The target was disulfide bond formation protein DsbA from Massilia.

Target sequence: MPAIVSIHQDDHMIGSRDATIVLIEYGDYQCPYCRRAHAAVKHLQRRLGKQLLFAYRHFPLTNMHPYAEMAAEAAEAAGVQGRFWDMHDALFALQPQFGPHLVADLADRMEIDHDQLLDDLKRRRFQPVVERMAAEGTHLGAARTPTFFINGERHTGDSDEASLATAIMRFVA

Starting binder sequence: SKLEEIEKELIKEVSKLYEEADAKYMEKKAKIGEKYAGPVENKEKRKEQIRKYLAELFKEADNLDKIYDELEKEYKRKLKEKQ

All structures and binding outcomes here were computed, and none was measured.

## Step 1

In silico, the binder swaps D65->E + E72->K lowered affinity sharply. On the binder's second helix, D65 had formed a salt bridge with target R46, and E72 another with target R47. The variant could not be docked reliably. Lysine beside these arginines may have been repelled, though neither swap was tested alone. The starting design remained the parent sequence.

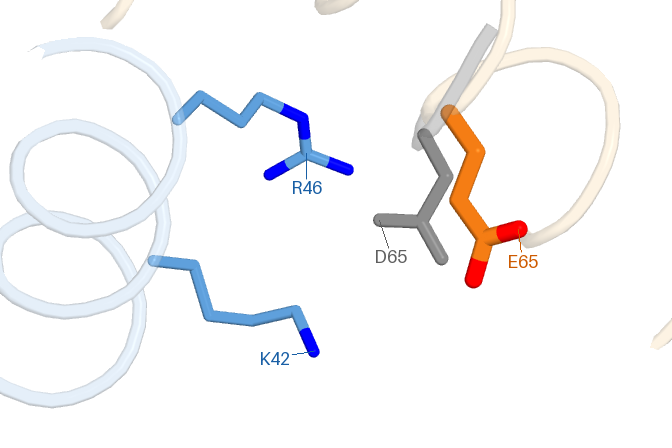
D65->E near target K42 and R46, overlaid on the earlier pose, with the old side chain gray, the new one orange and target residues blue. Here and below, any dashes link polar atoms that lie close in one sampled model; only those that persist from model to model count as bonds in the text.

## Step 2

K29->N + F58->L + E72->V, placed in the parent sequence, shifted predicted binding very unfavorably and were dropped. Binder K29, on the first helix, had hydrogen-bonded to the backbone of target A93 and Q95, while binder F58 lay against target A90, A93, L106 and R109. Shorter side chains may have fallen short of these partners, but no clear pose emerged to show it.

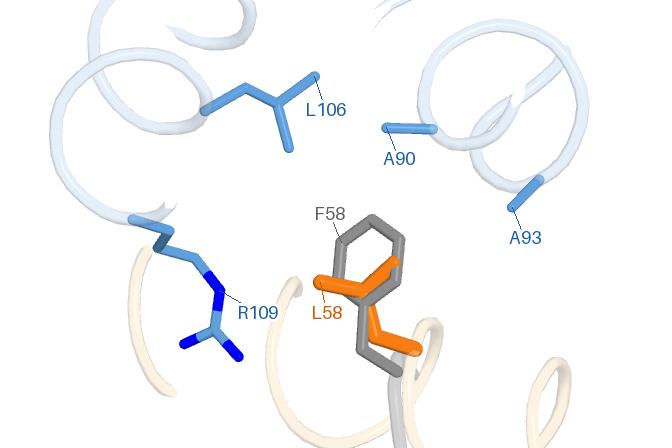
F58->L among target A90, A93, L106 and R109.

## Step 3

M26->I + E72->I were predicted to make the binder bind far worse, and neither was kept. Binder M26 had rested against target R35. Both swaps put a branched, nonpolar side chain where a flexible one had met an arginine, which may have fitted poorly. The modelled placement was too uncertain to separate their effects.

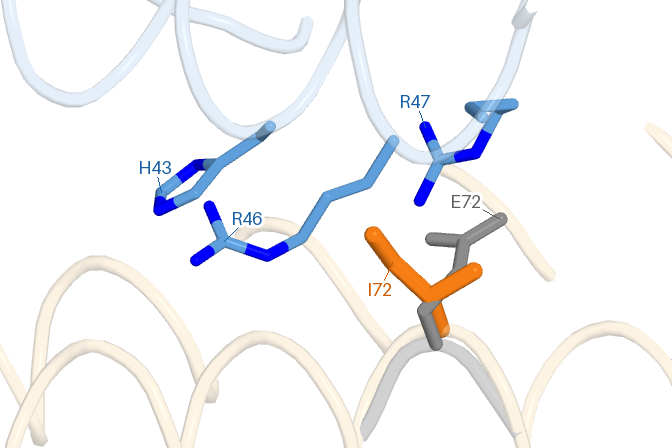
E72->I near target H43, R46 and R47, overlaid on the earlier pose.

## Step 4

Where Y18->E was made, computed affinity slipped, so the parent sequence stayed. The binder's tyrosine had leaned on target H43, and the variant had no dependable pose. In this background, glutamate apparently did not make up for the lost ring contact.

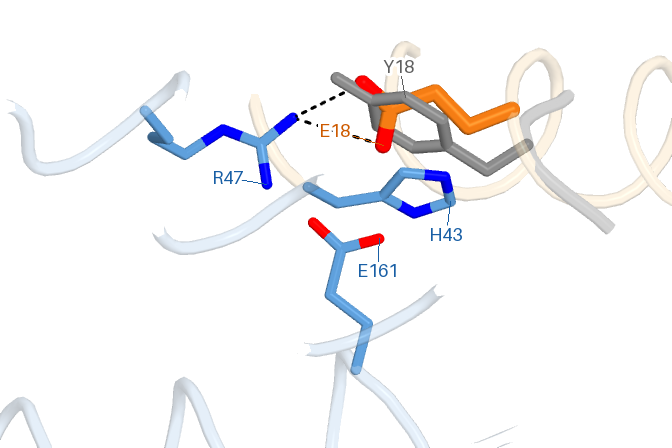
Y18->E near target H43, R47 and E161.

## Step 5

For E4->D + S15->Y + K29->R, predicted affinity was steeply down, and the set was discarded. Binder E4 had only grazed target A173, whereas binder S15 had hydrogen-bonded to target E161. A bulky tyrosine there, or arginine's broader tip at binder position 29, could have disturbed the fit, but the complex was too poorly defined to tell.

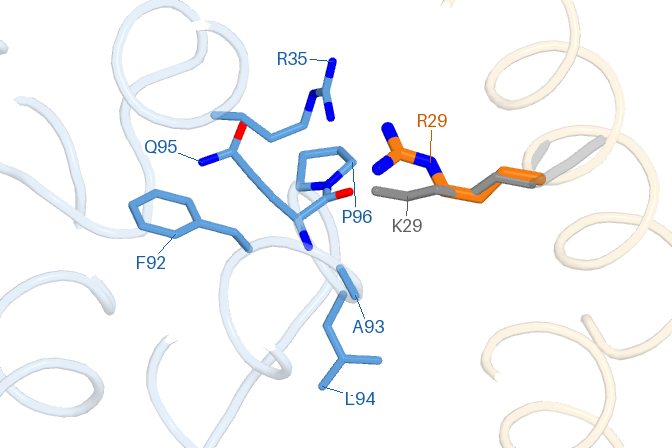
K29->R near target R35 and F92 through P96, overlaid on the earlier pose.

## Step 6

When E72->Y was applied to the binder, predicted binding went down, and the swap was not retained. The glutamate had lain along target R46 and R47, pairing with the latter's charge. No trustworthy pose was found with tyrosine, whose long ring may have been badly placed for polar contact with these arginines.

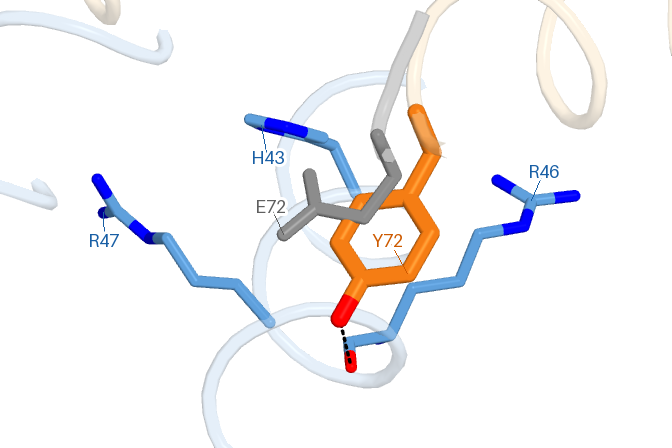
E72->Y beside target H43, R46 and R47.

## Step 7

In silico, L54->W caused a large loss of affinity, leaving the parent sequence unchanged. The binder's leucine, on the second helix, had touched target R109. The variant's position on the target was unresolved, but a plausible reading was that tryptophan was too large for the space.

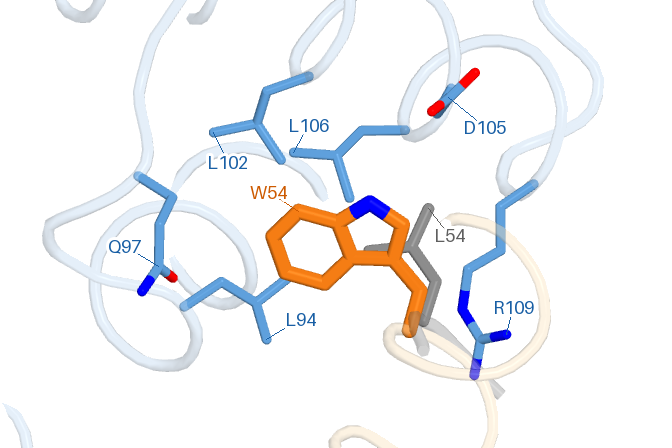
L54->W near target L94, L102, D105, L106 and R109.

## Step 8

Placing Y18->H + K29->T + D65->Q in the parent sequence moved modelled binding strongly in the unfavorable direction, and they were set aside. The swaps shrank the ring facing target H43, shortened the side chain reaching the backbone of target A93 and Q95, and removed a charge paired with target R46. Without a settled pose, the loss could not be traced to any one.

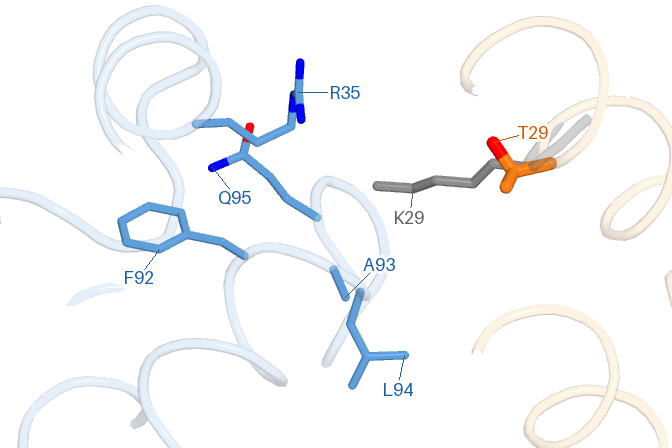
K29->T near target R35 and F92 through Q95, overlaid on the earlier pose.

## Step 9

Y18->E + I50->R + L54->I made the binder bind better in the prediction, and this variant became the parent sequence. Binder I50 had merely touched target D105, whereas R50 formed a salt bridge with it and lay along target H101 and L102. Binder I54 kept the contact with target R109 and added L102, D105 and L106, suggesting that a compact hydrophobic side chain suited this patch.

Binder E18 hydrogen-bonded to target H43 but sat near the like-charged target E161. Elsewhere, binder D22 gained a salt bridge to target R36, while binder S15 lost its bond to target E161. Since Y18->E alone had fared worse, the predicted gain probably depended on one or both of the other swaps.

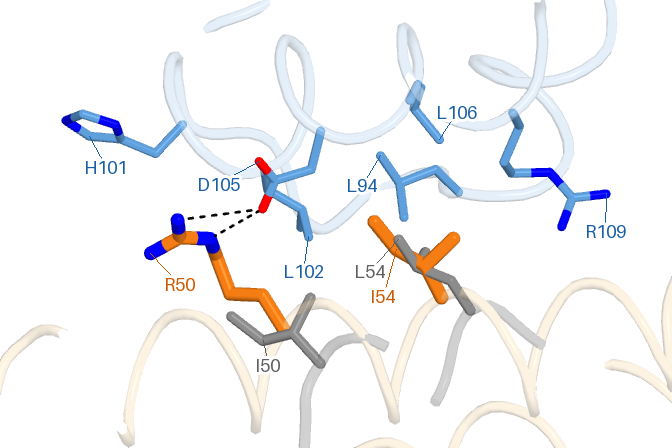
L54->I and I50->R near target H101, L102, D105, L106 and R109.

## Step 10

With Y68->W, the binder's computed affinity climbed, and the swap was carried forward. In the parent sequence, the tyrosine had covered target A39 and H43. Tryptophan also reached target R46, so its broader ring probably covered this helix face more fully. Binder D65 regained its salt bridge with target R46 and binder S15 its bond to target E161, while binder E19 and D22 lost salt bridges to target R36.

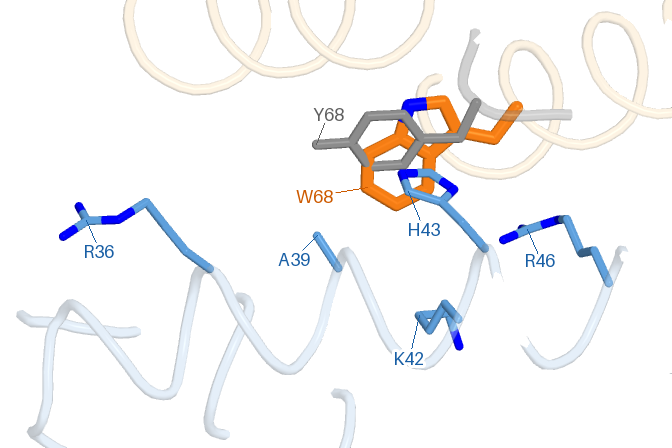
Y68->W beside target A39, K42, H43 and R46.

## Step 11

For K8->L + F58->M, predicted affinity was up, and both joined the parent sequence. Binder K8 had made no lasting contact, whereas leucine settled against target A165, T166 and M169. Binder M58 kept the phenylalanine's contact with target R109 but lost A90, A93 and L106. The new hydrophobic contact on the first helix was the likelier source of the gain, although the swaps were not separated.

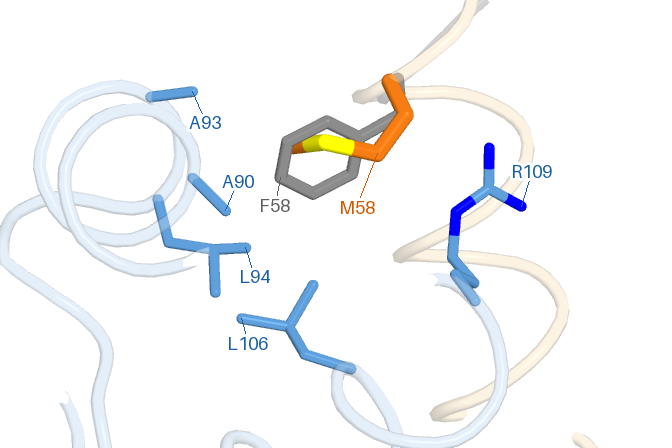
F58->M near target A90, A93, L94, L106 and R109.

## Step 12

Once L57->F was applied, modelled binding went down, so leucine was kept. Phenylalanine preserved the contact with target L94 and added A93, but binder K29 lost its hydrogen bond to the A93 backbone. The larger ring may have displaced the lysine, at a cost that outweighed both the extra packing and the lysine's move away from like-charged target R35.

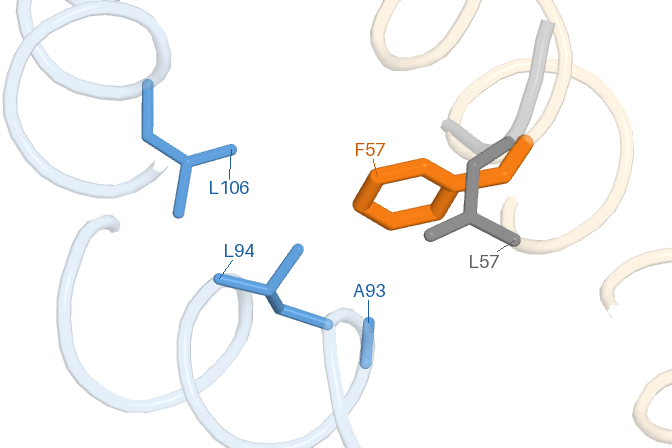
L57->F beside target A93, L94 and L106.

## Step 13

In silico, E7->T left affinity about the same, and it was not adopted. Both binder side chains touched target M169, suggesting that this contact did not need the glutamate's charge or length.

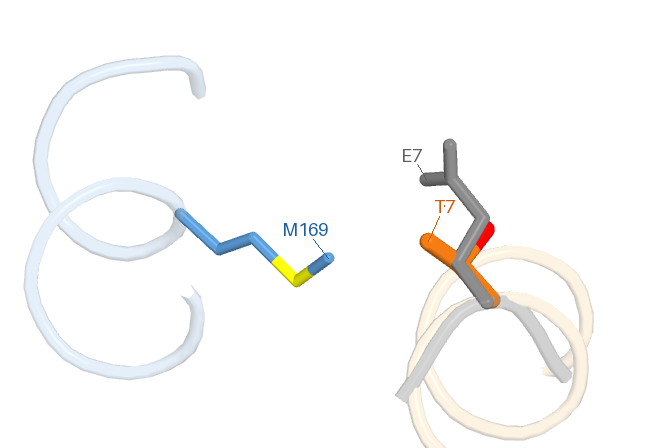
E7->T beside target M169.

## Step 14

E4->V + E72->H, placed in the parent sequence, shifted predicted binding favorably and were carried forward. Binder V4 touched target M169 as the glutamate had, but offered a nonpolar surface. Binder H72 stayed against target R46 and R47, trading the salt bridge for hydrogen bonds to R47 and the R46 backbone. Binder D65 gained a backbone hydrogen bond with target R46, and binder S15 again lost its bond to target E161.

Neither swap was isolated. Still, position 72 apparently did not require a negative charge, and histidine may have had a hydrogen-bonding geometry that tyrosine lacked.

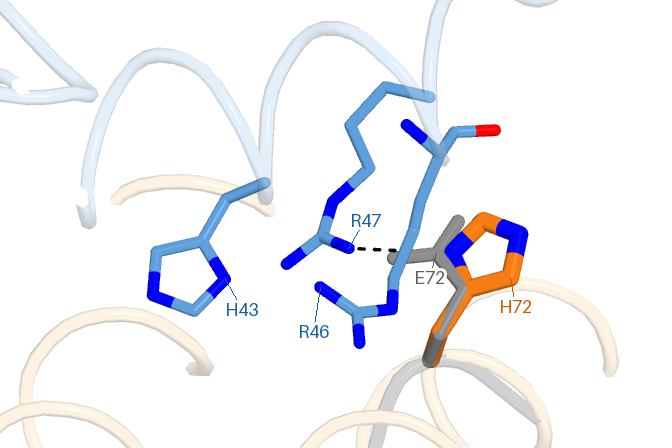
E72->H beside target H43, R46 and R47.

## Step 15

E7->M was predicted to make the binder bind much as before, and the parent sequence stayed. Methionine touched target M169 just as glutamate had, and binder E18 picked up a hydrogen bond to target H43. As with threonine, the position appeared tolerant.

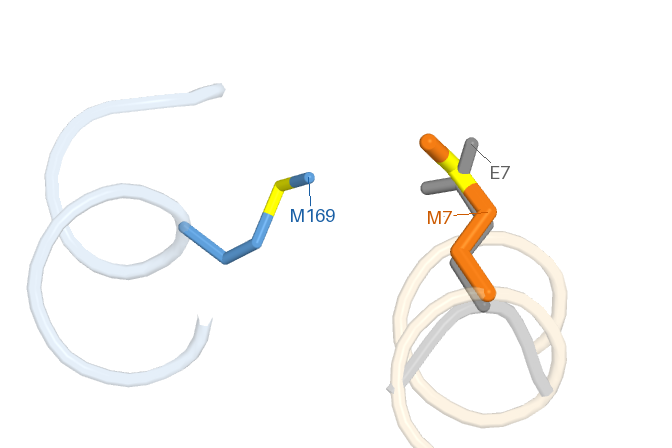
E7->M beside target M169.

## Final design and target preferences

The best design came from step 14. It carried E4->V + K8->L + Y18->E + I50->R + L54->I + F58->M + Y68->W + E72->H, had a well-defined modelled interface, and was predicted to bind far better than the start.

Final binder sequence: SKLVEIELELIKEVSKLEEEADAKYMEKKAKIGEKYAGPVENKEKRKEQRRKYIAELMKEADNLDKIWDELHKEYKRKLKEKQ

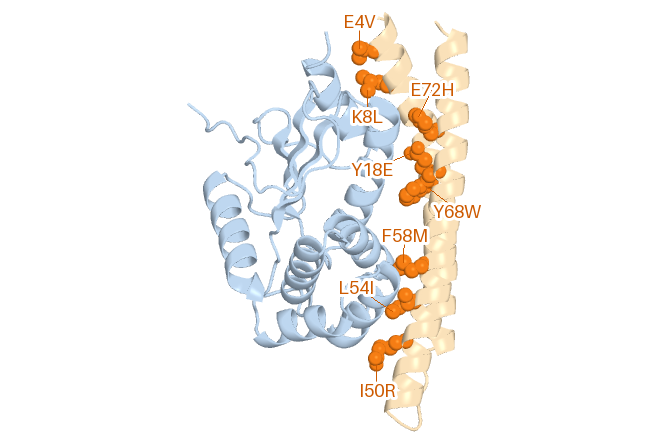
The whole final complex, with the target pale blue, the binder pale orange and side chains that differ from the start as orange spheres.

The predictions favored moderately sized hydrophobic side chains at binder positions 54, 57 and 58, against target A90, L94, L102, L106 and R109, with binder R50 alongside to pair with target D105. They also favored nonpolar binder residues at 4 and 8, facing the target patch of A165, T166 and M169, while position 7 was permissive.

Along target A39 to R47, the preferred binder had a broad aromatic ring at 68, acids at 65 and 69 for target R46, and histidine at 72. Binder D22 and M26 met target R35, and binder K29 reached the backbone of target A93 and Q95.

The predictions argued against large rings at binder positions 54 and 57, tyrosine at 72, and glutamate at 18 on its own. Replacing binder K29, or putting lysine, valine or isoleucine at 72, also looked risky, though those swaps were only tried in combination.